# Designing a minibinder against a Bacteroidota host attachment protein

The binder covers a mostly helical patch on a host attachment protein from Bacteroidota, along with neighboring loops and strand residues. This surface mixes charged side chains with small polar and hydrophobic ones. The binder has 63 residues and meets it with two helices.

Target sequence: MKSKKHLGIWMDYSSADLIDPGHKKARTIESEFSPVVKEEALKKGEKHMHHKEQQLQEVYFKAIADQAAGYEQVLLFGPTDAKSEFHHYLKNEERFKQVKMALQSTDKMTENEKNAFVKKHFNL

Starting binder: QRERLRRAQRYLERDRDFFYAYYQRQAERRGETSPAGAARAAAQAERAFLRYRRLYLREFFRQ

Folding the sequences together gives this model.
Amino acid sequence: MKSKKHLGIWMDYSSADLIDPGHKKARTIESEFSPVVKEEALKKGEKHMHHKEQQLQEVYFKAIADQAAGYEQVLLFGPTDAKSEFHHYLKNEERFKQVKMALQSTDKMTENEKNAFVKKHFNL
Amino acid sequence: QRERLRRAQRYLERDRDFFYAYYQRQAERRGETSPAGAARAAAQAERAFLRYRRLYLREFFRQ
Repeated sequence: MKSKKHLGIWMDYSSADLIDPGHKKARTIESEFSPVVKEEALKKGEKHMHHKEQQLQEVYFKAIADQAAGYEQVLLFGPTDAKSEFHHYLKNEERFKQVKMALQSTDKMTENEKNAFVKKHFNL
Repeated sequence: QRERLRRAQRYLERDRDFFYAYYQRQAERRGETSPAGAARAAAQAERAFLRYRRLYLREFFRQ
């Protein structure tokens, strides 16, 4: 029987790998905010570009949150500040009030390294 | 003004990493995983980032 106990999320500003140790395959969520979209938005002004970035980042964070909902413990890790910003986003989400959260900064990792890191964190 | 410029520079440093990660991922999706493929992705990212940075700073100083 599958249960939603432990979830690791390796992320940066462009993509997130969601790793449940009880599942064979990780899920990947990608941001719609690309270099092309960013440059196109910037042609309409700096303020417009920052607004569009925030708008699409919220879409990206919401997609991750929808997949993480229901887990008891979540580890956020990765090489950038994206995980800290996502954690801040989750503070305003009722669905995550009872979730035990941990954050760890890491370097870029292979798929196998990400899987091992998640298992080690949860003592599995 | 000095603090505003510093924040813009930190933002652009983050953007450079974002551009490189994005083009590397796109190259991997096309199966271009050789050293030559990685080098082409890095060159593409650098060109796109420098074009973006020039535009960003122009808009930044217009205000």

All structures and binding changes here are computed predictions, not measurements. Each step mutates the working design, meaning the best binder so far, and is compared with it. Mutations are always in the binder.

Step 1. Q: Tyr22 in the first helix rests against target Ser34 and Pro35, and Glu59 in the second against Leu42. What does Tyr22→Gln + Glu59→Arg do? A: The pair is predicted to weaken binding and is dropped. Gln22 still meets target Pro35 and hydrogen-bonds to Ser14 and the Phe33 backbone. Arg59 lies against target Glu46, which loses its salt bridge to binder Arg4. Losing that bridge or the aromatic ring may outweigh the new bonds, but neither mutation is tested alone.

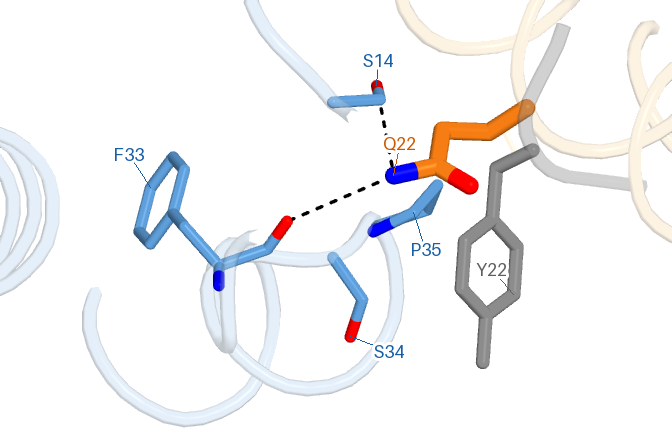
Tyr22→Gln, with the old side chain in gray, the new one in orange, and target Ser14, Phe33, Ser34 and Pro35 in blue. The close-ups each come from a single predicted structure, whose polar contacts are dashed; some don't hold up in repeat predictions, and the text doesn't count them.

Step 2. Q: Phe19, in the first helix, touches target Pro35. How does Phe19→Tyr fare? A: Predicted binding is about the same, so Phe19 stays. Tyrosine keeps Pro35, reaches target Lys38 and hydrogen-bonds to Glu39. Contacts lost elsewhere, including binder Phe18 with target Tyr13, may cancel the gain.

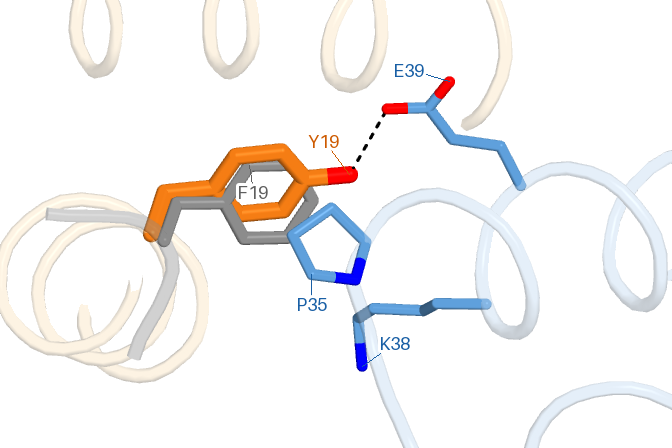
Phe19→Tyr beside target Pro35, Lys38 and Glu39.

Step 3. Q: Phe19 touches target Pro35, first-helix Arg29 forms a salt bridge with Glu30, and terminal Gln63 grazes Glu46. What follows from Phe19→Leu + Arg29→Phe + Gln63→Ile? A: The set is expected to hurt and is discarded. Leu19 keeps its contact, but Phe29 only brushes Glu30 and Ile63 has no lasting partner. Binder Tyr56 also loses target Glu46. Replacing polar groups near acidic residues with hydrophobic ones is a plausible cause.

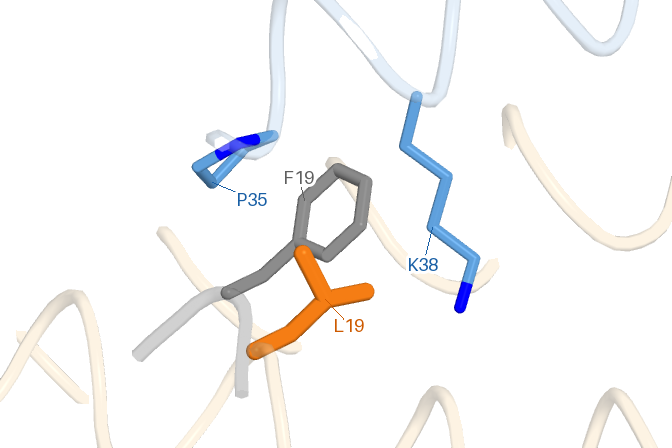
Phe19→Leu beside target Pro35 and Lys38.

Step 4. Q: In the second helix, Leu55 lies against target Leu42 and Lys43, and Glu59 against Leu42. What about Leu55→Glu + Glu59→Gln? A: The modelled interaction gets stronger, and this becomes the working design. Both new residues touch Leu42, and Gln59 hydrogen-bonds to the target backbone at Leu42 and Glu46. An amide can donate hydrogen bonds where a carboxylate cannot, and it avoids repulsion near Glu46. That may explain the gain, although Glu55 could contribute too.

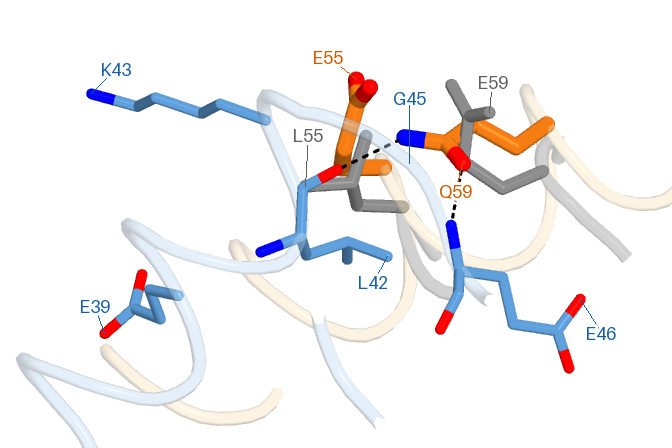
Leu55→Glu + Glu59→Gln near target Leu42, Lys43, Gly45 and Glu46.

Step 5. Q: In the first helix, Tyr11 hydrogen-bonds to target Lys38 and touches Met49 and His50, while Ala21 and Gln24 have no lasting target partners. What does Tyr11→Phe + Ala21→Gly + Gln24→Gly do? A: The modelled interaction is essentially unchanged, and the set is not kept. None of the new residues holds a consistent contact, but binder Phe18 gains target Lys38. The tyrosine hydroxyl appears dispensable.

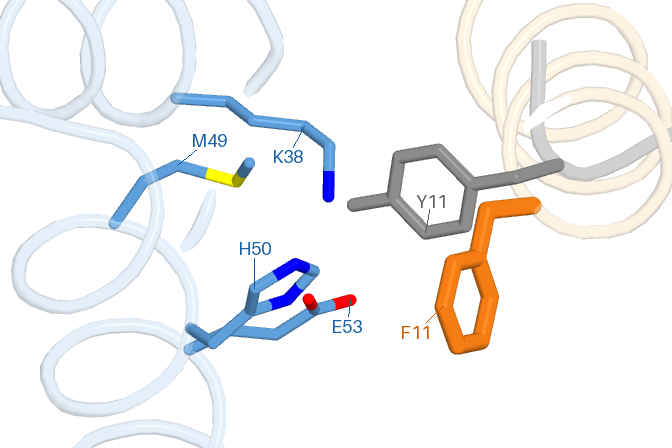
Tyr11→Phe with target Lys38, Met49, His50 and Glu53.

Step 6. Q: Tyr11 has those same contacts, nearby Asp15 forms a salt bridge with target Lys38, and second-helix Ala38 has no regular target partner. How does Tyr11→Phe + Asp15→Gln + Ala38→Gln fare? A: This variant is predicted to bind better, and all three mutations carry forward. Phe11 sits against target Met49 and His50, Gln15 hydrogen-bonds to target Lys38 and Glu53, and binder Gln38 remains unengaged. A neutral amide can partner either charge, whereas aspartate would repel Glu53. Gln15 is therefore a plausible contributor, though its effect is not isolated.

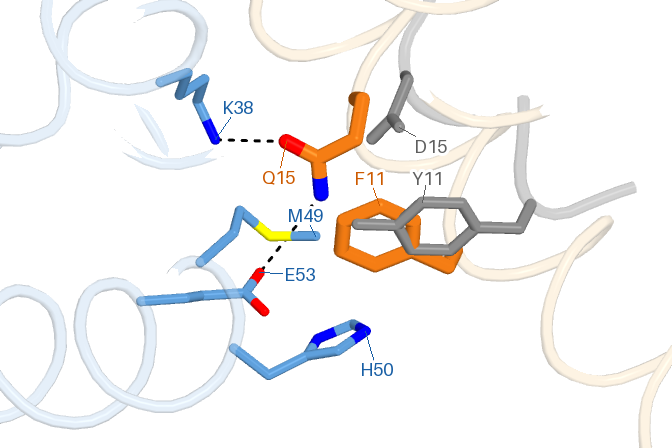
Tyr11→Phe + Asp15→Gln with target Lys38, Met49, His50 and Glu53.

Step 7. Q: Arg29 pairs its charge with target Glu30. What happens with Arg29→Gln? A: Predicted binding holds level, and Arg29 remains. Glutamine hydrogen-bonds to Glu30, suggesting that a polar partner suffices here without a positive charge.

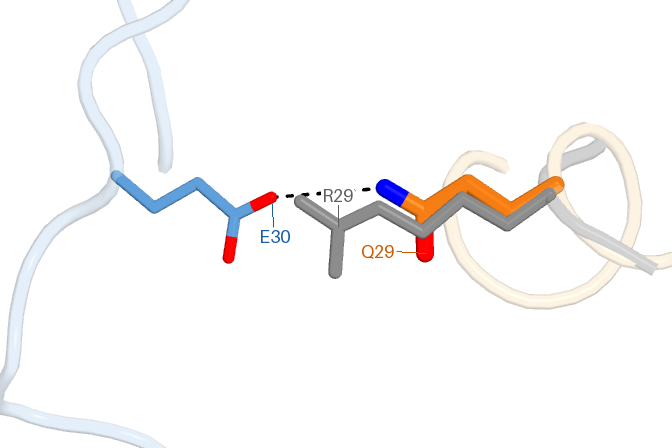
Arg29→Gln beside target Glu30.

Step 8. Q: Tyr52, in the second helix, lies against target Lys38, Glu39 and Leu42. What does Tyr52→Leu do? A: It is predicted to stabilize the complex and joins the working design. Leu52 touches only Lys38, but binder Phe11 now reaches target Glu53, and salt bridges form from binder Arg4 to target Glu46 and from binder Arg14 to Glu53. Although some other contacts go, the smaller side chain may let the first helix settle more favorably.

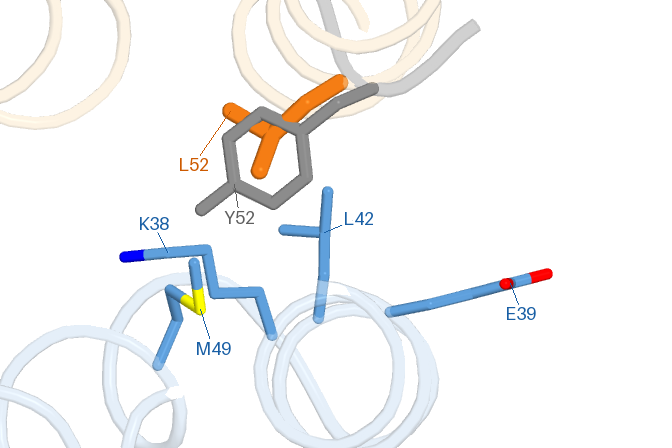
Tyr52→Leu among target Lys38, Glu39, Leu42 and Met49.

Step 9. Q: Gln1, at the binder's tip, has no sustained contact with the target. What is the effect of Gln1→Ser? A: No real change in binding is expected, and Gln1 stays. Serine is equally unengaged, probably because this end lies away from the interface.

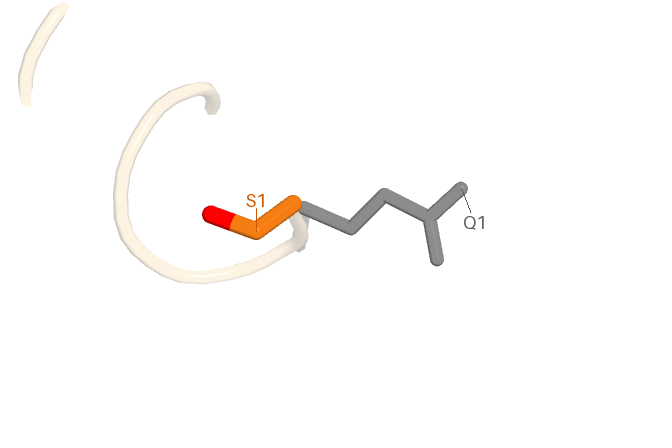
Gln1→Ser, with no target residue near enough to be drawn.

Step 10. Q: Phe11 touches target Met49, His50 and Glu53, and Leu52 touches Lys38. How does Phe11→Tyr + Leu52→Tyr fare? A: The variant is predicted to bind far worse and is rejected. Tyr11 keeps only His50. Tyr52 regains target Glu39 and Leu42, but the salt bridges gained in step 8 disappear. Undoing that step likely explains part of the loss. The Tyr11 hydroxyl, seemingly neutral in step 5, may also fit poorly now that Gln15 is its neighbor.

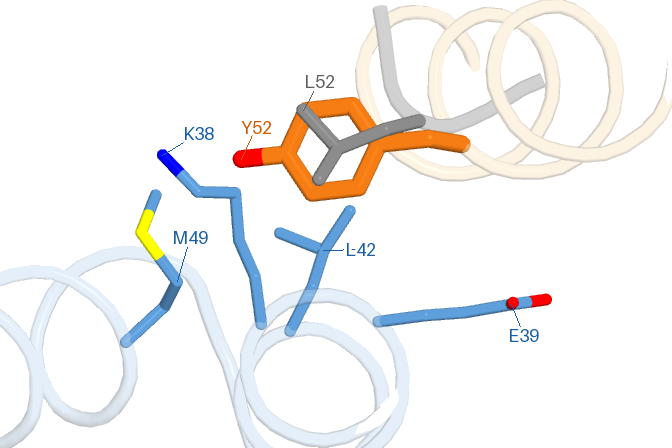
Leu52→Tyr among target Lys38, Glu39, Leu42 and Met49.

Step 11. Q: Phe19 meets target Pro35 and Lys38, Ala21 now meets Asp12, and second-helix Arg47 has no stable target partner. What about Phe19→Leu + Ala21→Gly + Arg47→Ala? A: The complex is predicted to be about as stable, so the working design stands. Leu19 keeps the ring's partners, Gly21 skims target Asp12 and Ser14, and Ala47 stays unengaged. Leucine seems to offer enough hydrophobic surface at position 19.

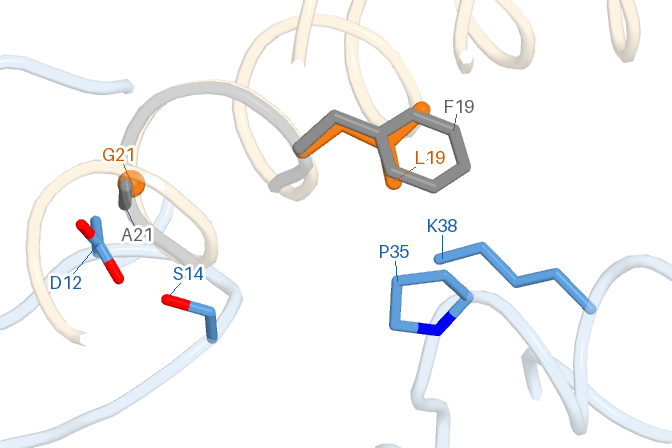
Phe19→Leu + Ala21→Gly with target Asp12, Ser14, Pro35 and Lys38.

Step 12. Q: First-helix Gln9 makes no lasting target contact, while Phe19 rests on Pro35 and Lys38. What does Gln9→Glu + Phe19→Leu do? A: The pair is expected neither to help nor to hurt, and is not adopted. Glu9 finds no partner, and Leu19 preserves the old contacts. Binder Phe18 trades target Pro35 for Ser31, among shifts that apparently balance out.

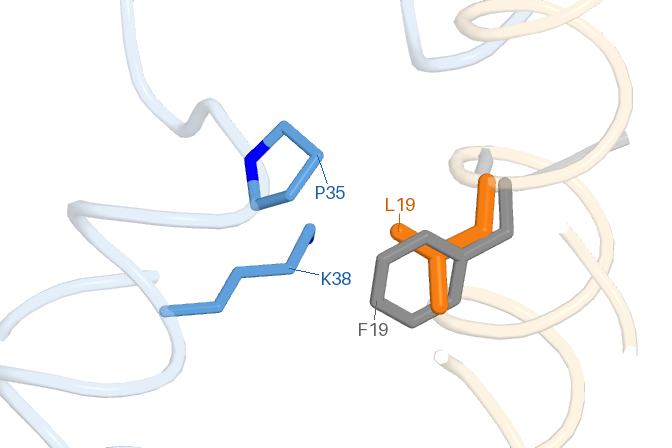
Phe19→Leu next to target Pro35 and Lys38.

Step 13. Q: Ala21 touches target Asp12. In the second helix, Gly37 has no regular target partner and Arg51 forms a salt bridge with Glu39. What follows from Ala21→Gly + Gly37→Ala + Arg51→Ala? A: Modelled binding stays much the same, and nothing carries forward. Gly21 makes only glancing contacts, and neither new alanine engages the target. The lost bridge may be worth little, or a new backbone hydrogen bond between binder Tyr22 and target Ser14 may compensate.

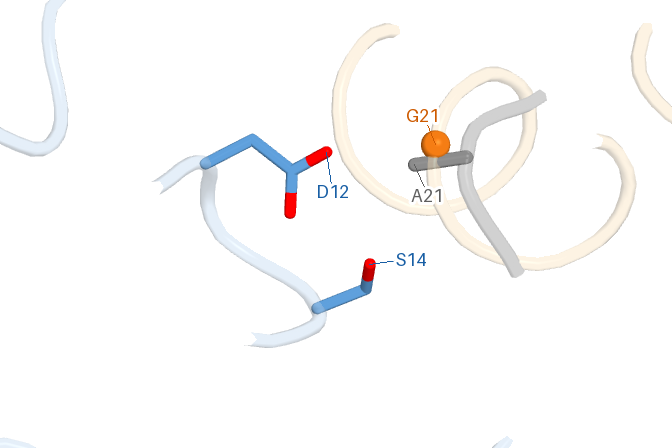
Ala21→Gly near target Asp12 and Ser14.

Step 14. Q: Tyr22 lies against target Pro35. How does Tyr22→Phe fare? A: It is predicted to bind about equally well, so Tyr22 stays. Phenylalanine keeps the proline contact, which suggests that the hydroxyl adds little to the ring.

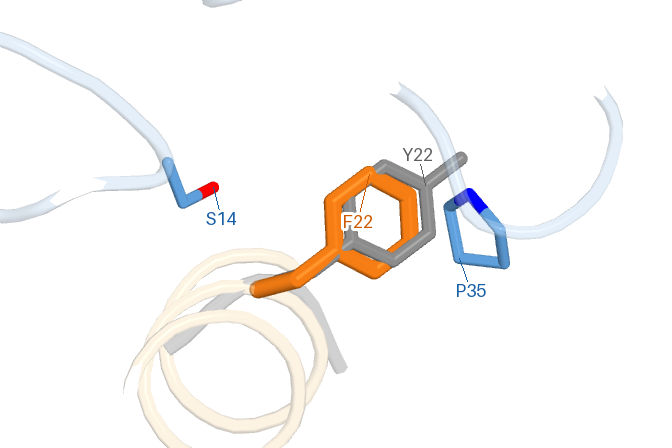
Tyr22→Phe near target Ser14 and Pro35.

Step 15. Q: Phe19 contacts target Pro35 and Lys38, while second-helix Ala36 has no persistent target contact. What about Phe19→Leu + Ala36→Glu? A: The predicted interaction is comparable, and the pair is left out. Leu19 covers the same residues, and Glu36 gains no partner, so its charge probably matters little to the interface.

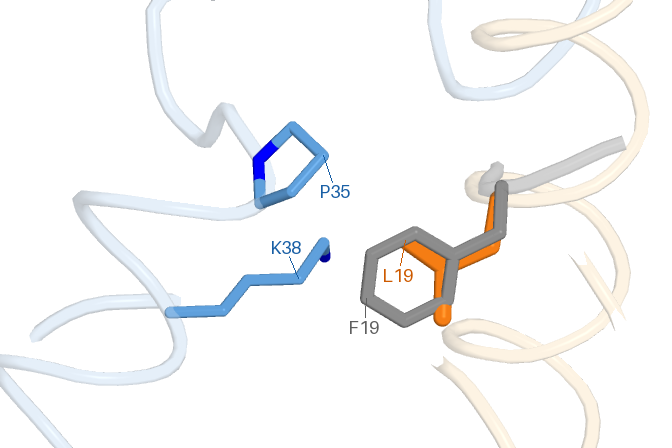
Phe19→Leu alongside target Pro35 and Lys38.

Step 16. Q: Gln9 is unengaged, Phe19 touches target Pro35 and Lys38, and Gln24 grazes Lys108. What does Gln9→Glu + Phe19→Leu + Gln24→Gly do? A: Computed binding is about level, leaving the working design in place. Leu19 keeps the old contacts, while Glu9 and Gly24 hold none. Target Lys108 gains a salt bridge with binder Glu28 and a hydrogen bond with binder Gln38, perhaps offset by packing lost at binder Phe18 and Phe60.

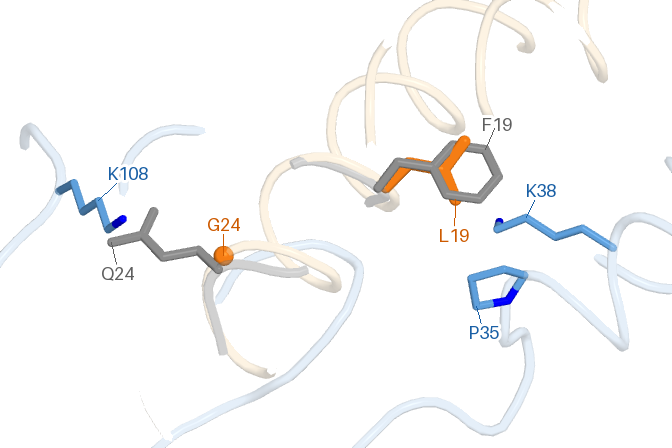
Phe19→Leu + Gln24→Gly with target Pro35, Lys38 and Lys108.

The best design overall comes from step 8 and is predicted to bind far better than the start. It carries Tyr11→Phe + Asp15→Gln + Ala38→Gln + Tyr52→Leu + Leu55→Glu + Glu59→Gln.

Final binder: QRERLRRAQRFLERQRDFFYAYYQRQAERRGETSPAGQARAAAQAERAFLRLRREYLRQFFRQ

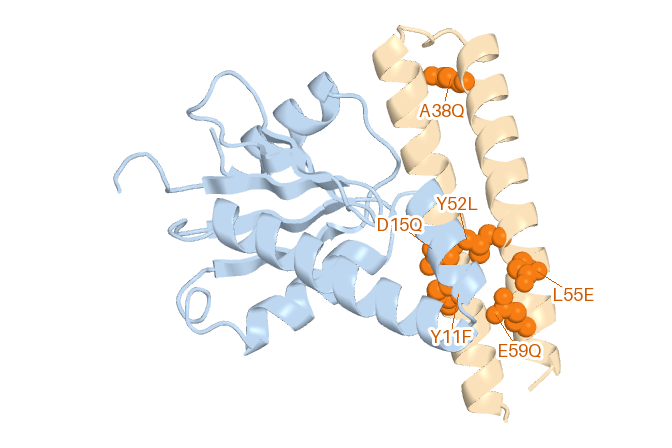
The whole final complex, with the target in pale blue, the binder in pale orange, and side chains that differ from the start as orange spheres.

On the binder's first helix, the predictions favor hydrophobic side chains interspersed with polar ones. Phe11 covers target Met49 and His50, and Phe18, never varied here, spans target Tyr13, Phe33, Pro35 and their neighbors. Against Pro35, position 19 accepts phenylalanine, tyrosine or leucine, and position 22 tyrosine or phenylalanine. Gln15 links target Lys38 and Glu53, arginines at 4, 14 and 25 meet acidic target residues, and position 29 takes arginine or glutamine opposite Glu30.

On the second helix, they favor leucine over tyrosine at 52 and an amide at 59, introduced alongside Glu55, to bond with the target backbone. The unvaried Tyr56 holds target Leu42, Glu46 and His50. The combinations they disfavor are tyrosines at both 11 and 52 alongside Gln15, Gln22 with Arg59, and hydrophobic replacements at 29 and 63. On this surface, how well a side chain lets its neighbors fit appears to matter more than how much of the target it touches itself.